User: What is the target?

Model: It is the biotin carboxyl carrier protein of acetyl-CoA carboxylase from Eubacteriales, or possibly one domain of it.

User: Where does this 92-residue minibinder sit on it?

Target: MEVDNILKIIDKVSDRKLSYFSYEEDGKKIVIKSKNKMSINKSDFNFENADKFFEEYSTESNTKDNIKDSTKDFSDEDINQVKSPIVGTFYSSATEGGEPFVKVGDTVTKGQVIGIIEAMKIMNDIESPYDGVIASVDVTNGQTVEYGQLLYEIK

Starting binder: SAQKDFEKAVEFYLNVKKLFELVLEDPKNAEKFLIIGKKGYRLVVRGFLKMEKYAKEGDELAKIMAKVIAELLQRMQKQMDEAYQIKKKLNQ

Modelled complex:
């Protein structure tokens, strides 16, 4: 079962507006559902309804599984945060239009350059203070960032 | 379960993708997308972290699911980067 095949299935679900698709190989099954959300895409899909949907799942008290502070139990022990040391403009690559320094899923090592913050015409390399896997990139290329603003999460 | 958490992550991704399509139809939506789409992005990140945990526990399918979600997150990052450039052009 290959990643690319599953990605193609996800693309087909999106492009064909399918509500359900399942794929099974060697007793392993993957299910992709978009029933109610695909039907909402008719005339009622908008930013406000999407915002309400995301908010429904984003709070600890609003989880279907009644997950209390359990996020600390599965993720927080190993999640390291990289925050901006200065106010400036964040860049994800060394050159405009170039490959990003890192992407979600990349393994990084301590001291590896993972971004740049430009402040007062000075380019400041942001090095990873941790070994690990990039779990999230919380800033956009060209975005202004503040002191202490979250840039990356590393697991 | 790994399958349930995977289904949710993919659903969040698909909804964010639909919001990005609204940005392409009307660039004035770029700022709304950067705020609301990021909420969906964070939910997909949670899905990635759950798959990584299941994979560490020995679930081989979760290992594949984590790689899939990482690719979805990279796509979402590109959507946010593009929306940010659109927003900047509108403000010039």
């Amino acid at each position: 079962m290959e990643v690319d095949n599953i990605l193609k299935i996800i693309d087909k679900v999106s492009d064909r507006k399918l509500s359900y698709f399942s794929y099974e190989e060697d007793g392993k099954k993957i299910v992709i559902k978009s029933k109610n959300k695909m039907s909402i895409n008719k005339s009622d899909f908008n930013f406000e309804n999407a915002d309400k949907f995301f908010e429904e799942y984003s709070t600890e008290s609003n989880t279907k599984d009644n997950i209390k502070d359990s996020t600390k139990d599965f993720s927080d022990e190993d999640i390291n945060q990289v925050k901006s040391p200065i106010v400036g403009t964040f860049y994800s690559s060394a050159t405009e239009g170039g490959e990003p320094f890192v992407k979600v899923g990349d393994t990084v090592t301590k001291g590896q350059v993972i971004g740049i913050i430009e402040a007062m015409k000075i380019m400041n390399d942001i090095e990873s203070p941790y070994d690990g896997v990039i779990a999230s990139v919380d800033v956009t290329n060209g975005q202004t960032v503040e002191y202490g603003q979250l840039l990356y999460e590393i697991k | 379960s790994a399958q349930k958490d995977f289904e949710k992550a993919v659903e969040f991704y698909l909804n964010v993708k639909k919001l990005f399509e609204l940005v392409l139809e009307d660039p004035k939506n770029a700022e709304k997308f950067l705020i609301i789409g990021k909420k969906g992005y964070r939910l997909v990140v949670r899905g990635f972290l759950k798959m990584e945990k299941y994979a560490k526990e020995g679930d081989e399918l979760a290992k594949i699911m984590a790689k899939v979600i990482a690719e979805l997150l990279q796509r979402m990052q590109k959507q946010m980067d593009e929306a940010y450039q659109i927003k900047k052009k509108l403000n010039q």

Model: Its three helices meet a broad site that includes a target helix carrying Leu7 and Ile10, an aromatic patch around Phe47, Phe53 and Phe54, and strands and loops around Val104, Val137 and Lys155. The structures are computed, and every effect comes from comparing predicted interfaces, with nothing measured. Each variant is judged against the parent, the best design so far. Edited residues belong to the binder, and their contact partners to the target.

User: What do p.Glu71His and p.Leu73Asp do together? In helix 3, Glu71 rests on target Leu7 and Leu73 on Val104.

Model: The variant ranks worse. His71 keeps Leu7, but Asp73 lies against Met120 and the binder shifts, losing hydrogen bonds to the backbone of target Val137 and Asp138. Putting a charge beside hydrophobic Val104 is a plausible cause, though neither edit is tested alone.

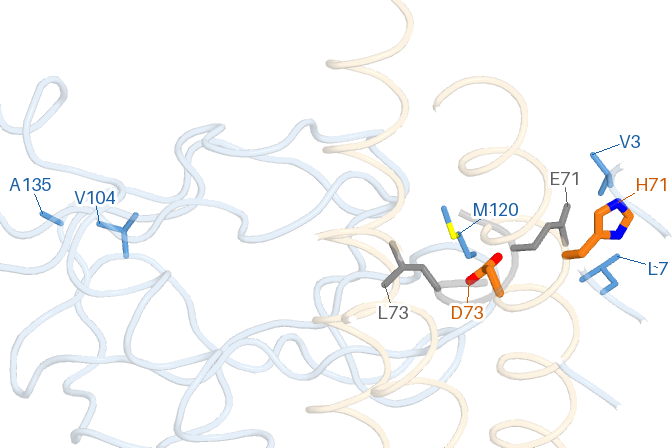
The p.Leu73Asp and p.Glu71His edits near target Leu7, Val104 and Met120, with old side chains gray, new ones orange and target residues blue. Throughout, dashed lines are the polar contacts of just the one model drawn; the text follows the consensus of the predictions, so the two can differ.

User: What about p.Lys32Glu? This helix 2 lysine lies against target Phe47.

Model: It is predicted to be harmless, with no gain, so the parent stays. Glu32 also touches Phe47, suggesting that the carbon stem of the side chain matters more than its charge.

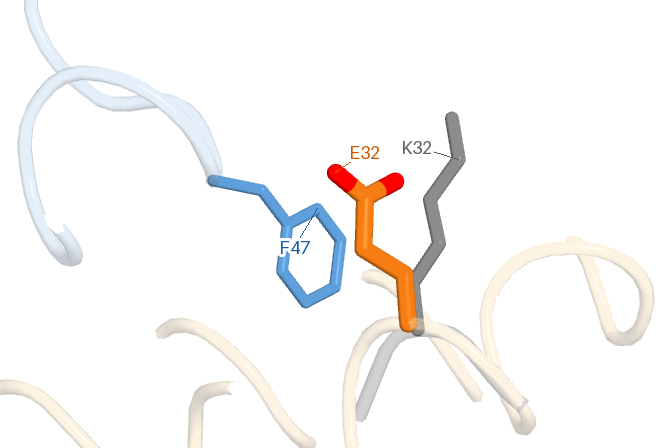
The p.Lys32Glu edit beside target Phe47.

User: And p.Leu19Phe with p.Ile64Leu? Leu19 in helix 1 nestles among target Phe45, Phe47, Ala50 and Phe54, while Ile64 in helix 3 touches Met1.

Model: The ranking hardly moves. Phe19 adds Asn46 and Phe53, and Leu64 adds Glu2, Val3 and Ile6. However, binder Glu11 and Phe12 lose target Phe53, so contacts may simply be traded.

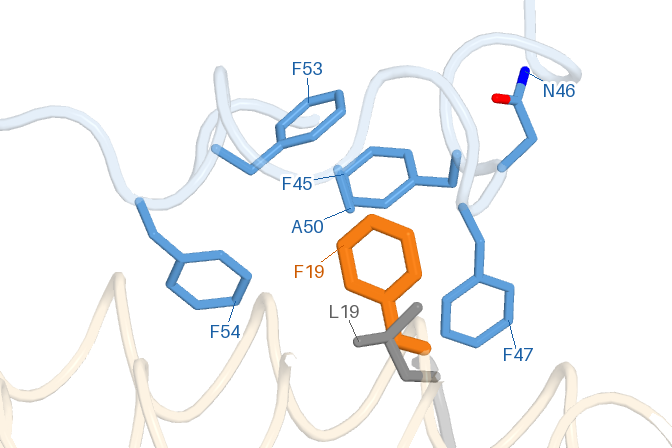
The p.Leu19Phe edit among target Phe45, Phe47, Phe53 and Phe54.

User: How do p.Gln3Phe and p.Lys32Trp fare? Gln3 in helix 1 touches target Ile30 and Val31, hydrogen-bonding to the Val31 backbone. Lys32 touches Phe47.

Model: The calculation disfavors the pair. Phe3 lies along Lys28, Lys29 and Ile30 without the hydrogen bond, and Trp32 trades Phe47 for Ile40 and Phe45. Binder Glu7 also loses its salt bridge to target Lys33. The bulky rings may disturb the fit, but their separate effects are unknown.

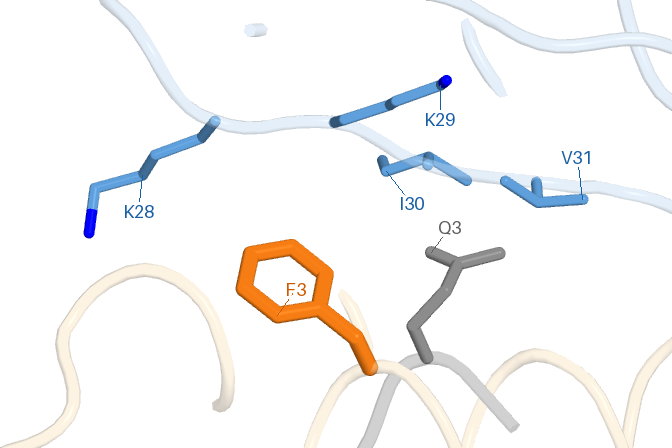
The p.Gln3Phe edit beside target Lys28, Lys29, Ile30 and Val31.

User: What if p.Gln3Lys comes with p.Glu11Phe? Gln3 has that Val31 hydrogen bond, and Glu11 in helix 1 leans on target Phe53.

Model: This variant ranks level with the parent. Lys3 only grazes Lys29, while Phe11 keeps Phe53 and spreads along Lys33 to Asn36. Either the effects cancel or neither position matters much.

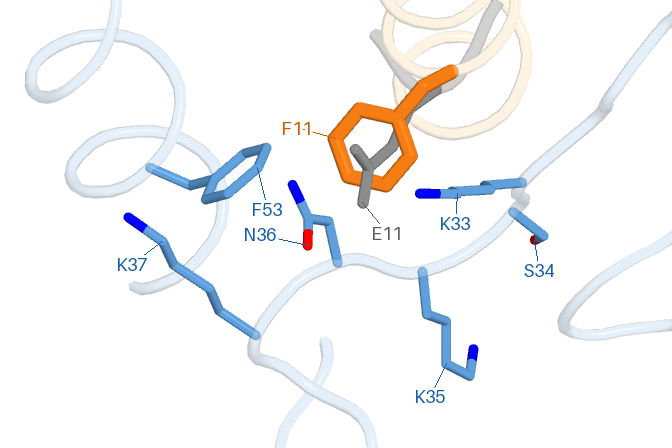
The p.Glu11Phe edit near target Lys33, Lys35, Asn36 and Phe53.

User: What about p.Val23Leu with p.Phe33Leu? Val23 in helix 1 just brushes target Phe47, and Phe33 in helix 2 sits against it.

Model: No real change in affinity is expected. Both leucines touch Phe47, and Leu23 also reaches Phe45. In this combination, an aliphatic side chain seems able to replace the ring.

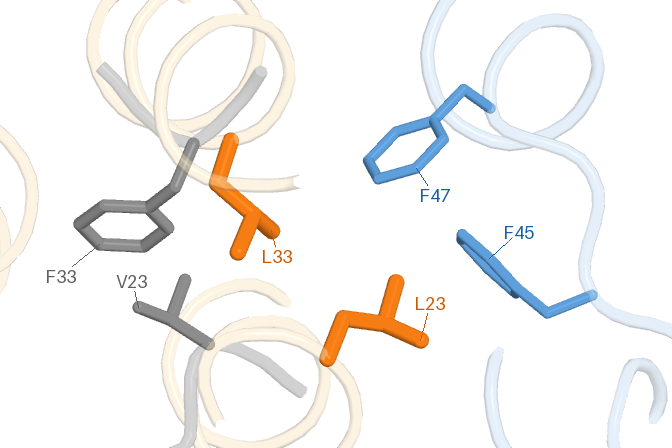
The p.Val23Leu and p.Phe33Leu edits beside target Phe45 and Phe47.

User: And p.Leu19Tyr, at the leucine among target Phe45, Phe47, Ala50 and Phe54?

Model: The calculation is indifferent. Tyr19 hydrogen-bonds to the Asn46 backbone but gives up Phe54, and binder Lys39 loses its salt bridge to target Glu55. The patch apparently accepts either aromatic ring without preferring it to leucine.

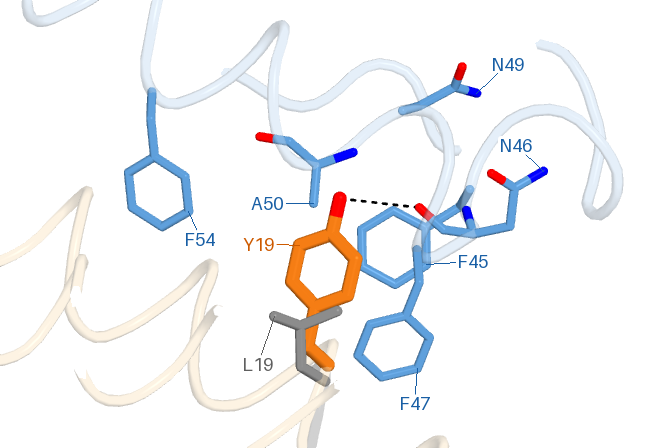
The p.Leu19Tyr edit near target Phe45, Asn46, Phe47 and Phe54.

User: How about p.Glu11Lys with p.Lys18Met? These helix 1 residues touch target Phe53 and Phe45, respectively.

Model: Together they are predicted to be harmless, but no improvement. Lys11 keeps Phe53, and Met18 keeps Phe45 while adding Ser39. These contacts probably depend little on charge.

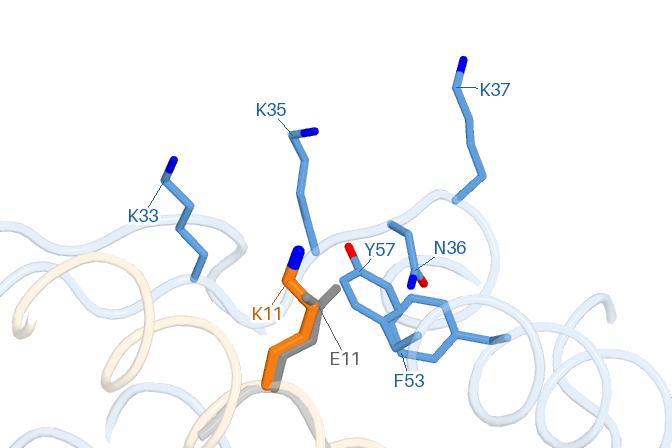
The p.Glu11Lys edit near target Lys35 and Phe53.

User: What does p.Asn15Gly do? Asn15 in helix 1 lies against target Phe45 and Phe54.

Model: It ranks about the same. Gly15 has only faint contact with those rings, Met38 and Ile40. Although glycine usually destabilizes helices, no cost shows here, so the asparagine probably contributes little.

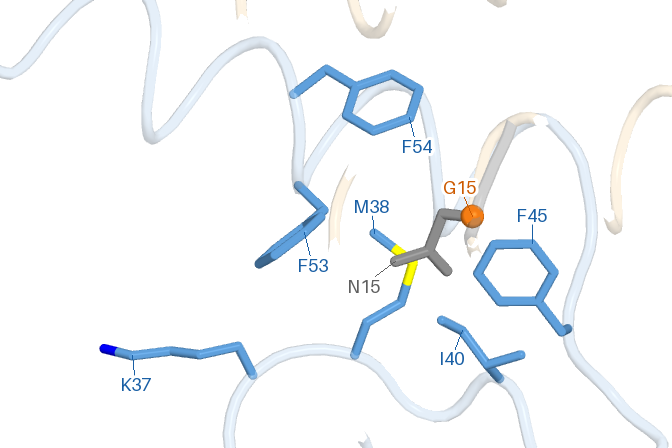
The p.Asn15Gly edit near target Met38, Ile40, Phe45 and Phe54.

User: And p.Glu11Asp, shortening the side chain that leans on target Phe53?

Model: Expected affinity is essentially unchanged. Asp11 leaves Phe53 for Ser34 and Lys35, hydrogen-bonding to the Lys35 backbone. One modest contact seems to replace another.

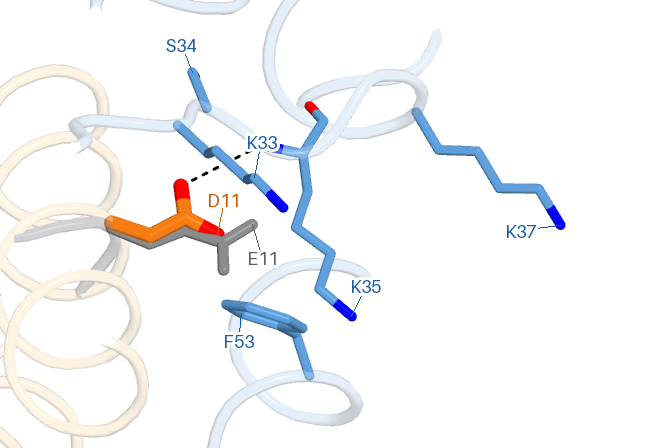
The p.Glu11Asp edit near target Ser34, Lys35 and Phe53.

User: What about p.Gln3Ile, where glutamine touches target Ile30 and bonds to the Val31 backbone?

Model: The result is a tie with the parent. Ile3 keeps only Ile30. Binder Glu7 takes over the bond to target Val31, giving up its Lys33 salt bridge. That handover may compensate, although the lysine variant also suggests Gln3 is dispensable.

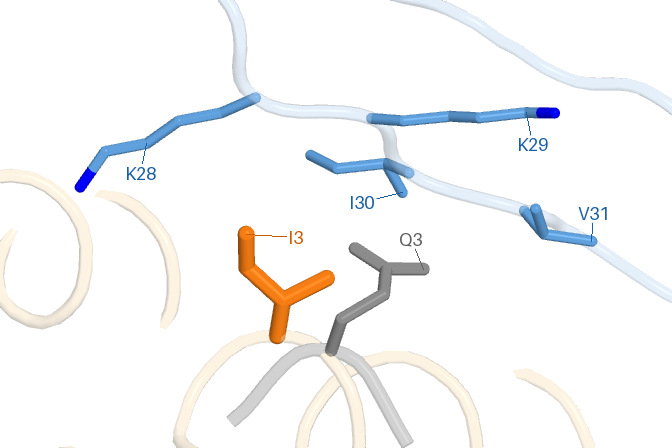
The p.Gln3Ile edit beside target Ile30 and Val31.

User: How does p.Lys32Glu do alongside p.Arg75Trp? Lys32 touches target Phe47, and Arg75 in helix 3 forms a salt bridge with Asp11.

Model: The calculation favors this variant, and it becomes the parent with both edits. Glu32 stays on Phe47, while Trp75 lies against Leu7 and Asp11. Since p.Lys32Glu alone makes no difference, tryptophan is the likely source of the gain. Covering hydrophobic Leu7 with a broad ring may be worth more than the salt bridge.

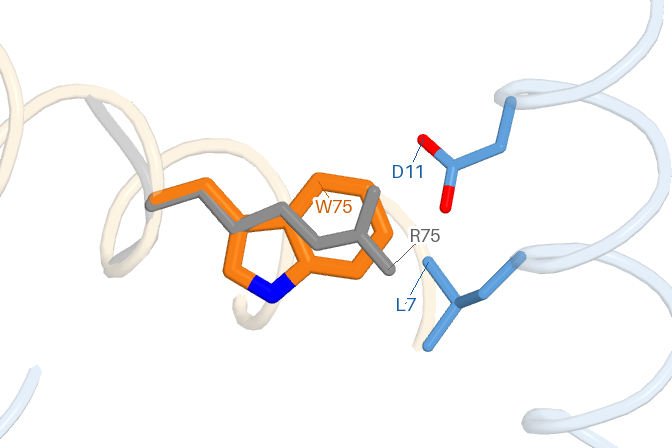
The p.Arg75Trp edit beside target Leu7 and Asp11.

User: What about p.Gln77Tyr? Gln77 in helix 3 touches target Val137 and hydrogen-bonds to the Val139 backbone.

Model: It is predicted to be very harmful. Tyr77 keeps both interactions, adds contact with Val139 and Thr140, and bonds to the Asn141 backbone. Elsewhere, binder Phe48 loses target Val104 and binder Tyr84 loses target Thr140. The ring might wedge the surfaces apart, but the contacts do not readily explain so large a drop.

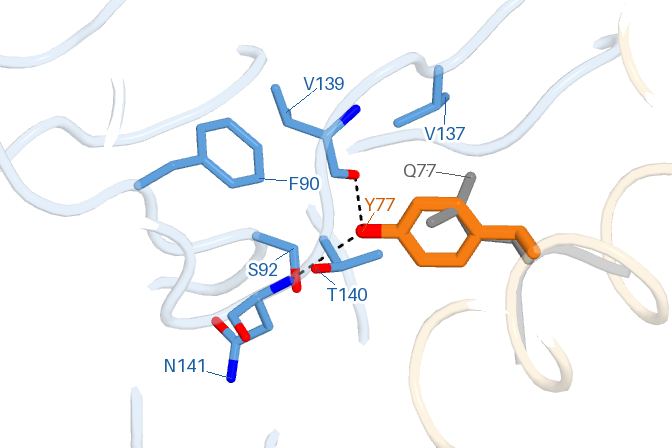
The p.Gln77Tyr edit near target Val137, Val139, Thr140 and Asn141.

User: And p.Glu52Leu? In the current parent, this helix 2 glutamate has no consistent target contact.

Model: It is expected to enhance affinity and is carried forward into the parent. Leu52 settles against Lys155. Lysine has a long hydrocarbon stem beneath its charge, which probably gives leucine a nonpolar surface to rest on.

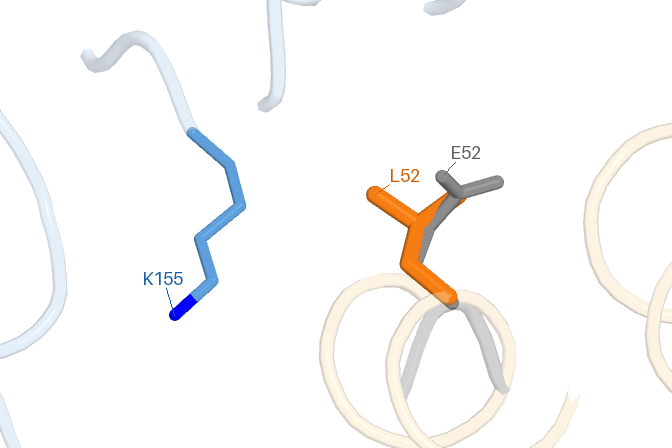
The p.Glu52Leu edit beside target Lys155.

User: What happens with p.Leu52Asn, replacing that leucine on target Lys155?

Model: The variant ranks worse, so leucine stays. Asn52 holds no lasting contact with the target. As asparagine is similar in size but polar, this supports a preference for hydrophobic packing here.

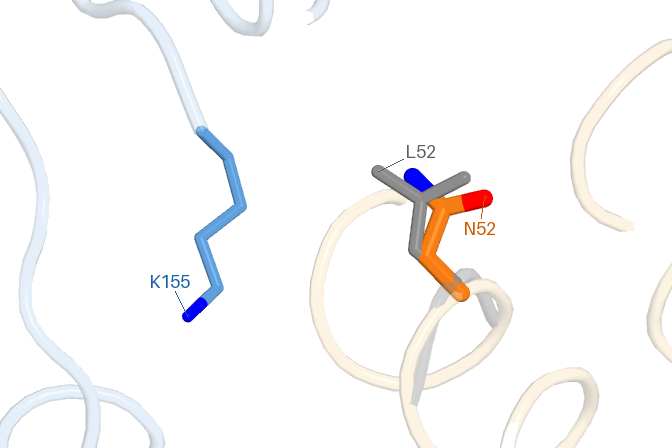
The p.Leu52Asn edit beside target Lys155.

User: How about p.Glu11Ala? Glu11 now touches target Lys35 and Phe53.

Model: The calculation sees little difference. Ala11 touches Met38 instead. With phenylalanine, lysine and aspartate also tolerated in their variants, this position seems to have little preference.

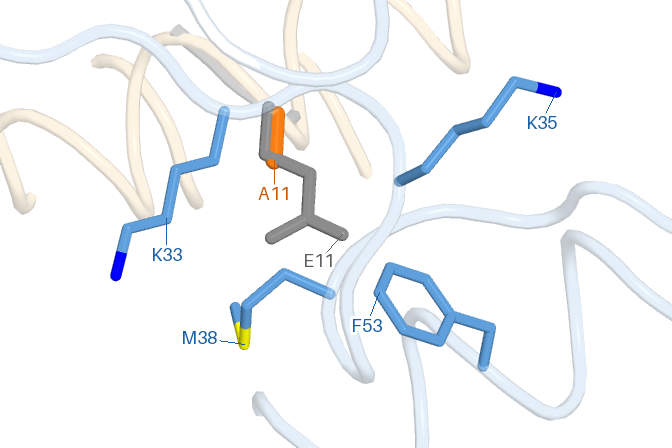
The p.Glu11Ala edit near target Lys35, Met38 and Phe53.

User: What do p.Ile36Val and p.Val45Thr do? In helix 2, Ile36 meets target Phe47, Asp51 and Phe54, and Val45 meets Ser136.

Model: They are expected to reduce affinity. Both positions keep their partners and Val36 adds Ala50, but binder Asn15 loses target Phe53 and binder Asp81 loses its bond to the target Asn141 backbone. Less hydrophobic side chains may fit less snugly, though neither edit can be singled out.

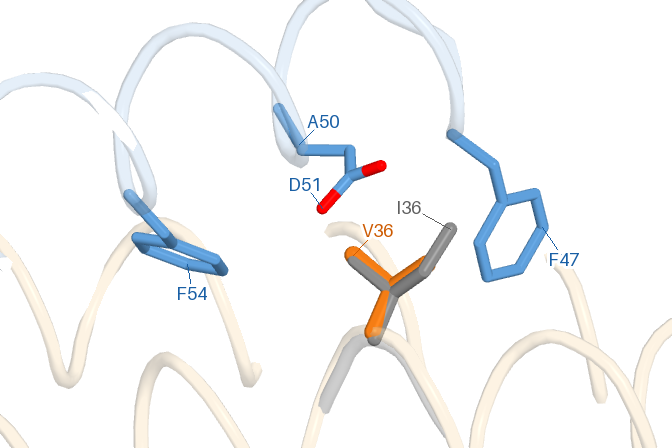
The p.Ile36Val edit among target Phe47, Ala50, Asp51 and Phe54.

User: And p.Asn15Met? Asn15 now touches target Phe45, Phe53 and Phe54.

Model: It is predicted to be neutral and is not kept. Met15 retains those rings and adds Ala50. Methionine generally suits aromatic neighbors, but since glycine also ties with asparagine, this position probably carries little weight.

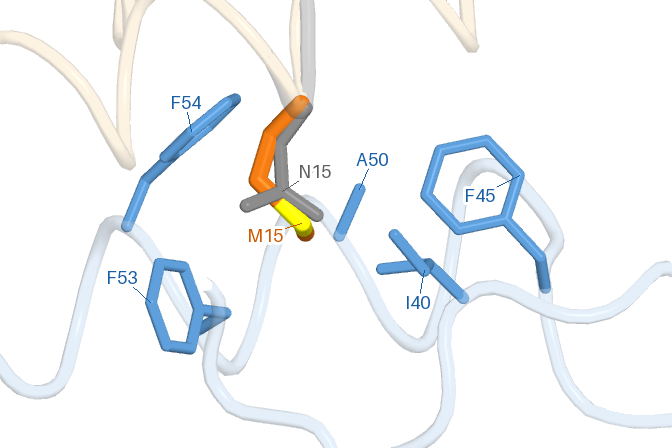
The p.Asn15Met edit among target Phe45, Ala50, Phe53 and Phe54.

User: Which design is best overall?

Model: The one carrying p.Lys32Glu, p.Glu52Leu and p.Arg75Trp. It ranks far better than the start, and its interface is predicted with confidence.

Final binder: SAQKDFEKAVEFYLNVKKLFELVLEDPKNAEEFLIIGKKGYRLVVRGFLKMLKYAKEGDELAKIMAKVIAELLQWMQKQMDEAYQIKKKLNQ

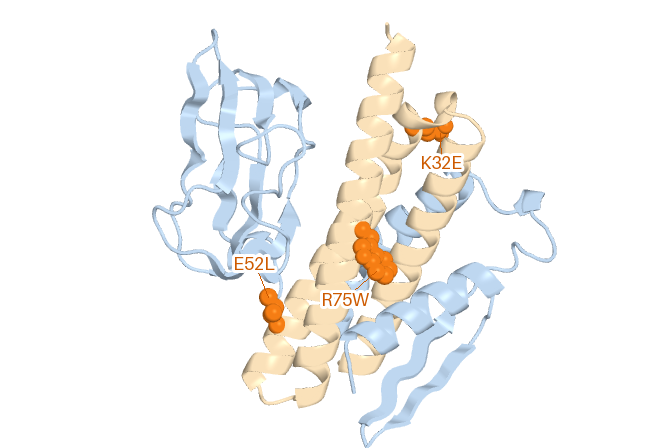
The whole final complex, with the target pale blue, the binder pale orange and side chains that differ from the start shown as orange spheres.

User: So what does this target want from a binder?

Model: The predictions favor hydrophobic cover at two spots: tryptophan at binder position 75 over target Leu7, and leucine at position 52 along target Lys155.

They also support keeping hydrophobic binder residues at positions 19, 33 and 36 against the target's aromatic patch, with leucine or a ring acceptable at 19. In the model, binder Phe12 joins that patch, Lys39 pairs with target Asp51 and Glu55, and binder Arg42 pairs with target Asp138 and Glu153, although no edit tests these residues. Binder positions 11 and 15 are permissive, and position 32 accepts either charge.

The predictions argue most strongly against tyrosine in place of binder Gln77, and also against asparagine at 52. Three pairs of binder changes are disfavored without isolating a cause: His71 with Asp73, Phe3 with Trp32, and Val36 with Thr45. Extra contacts alone are a poor guide, since several variants add them with no predicted benefit.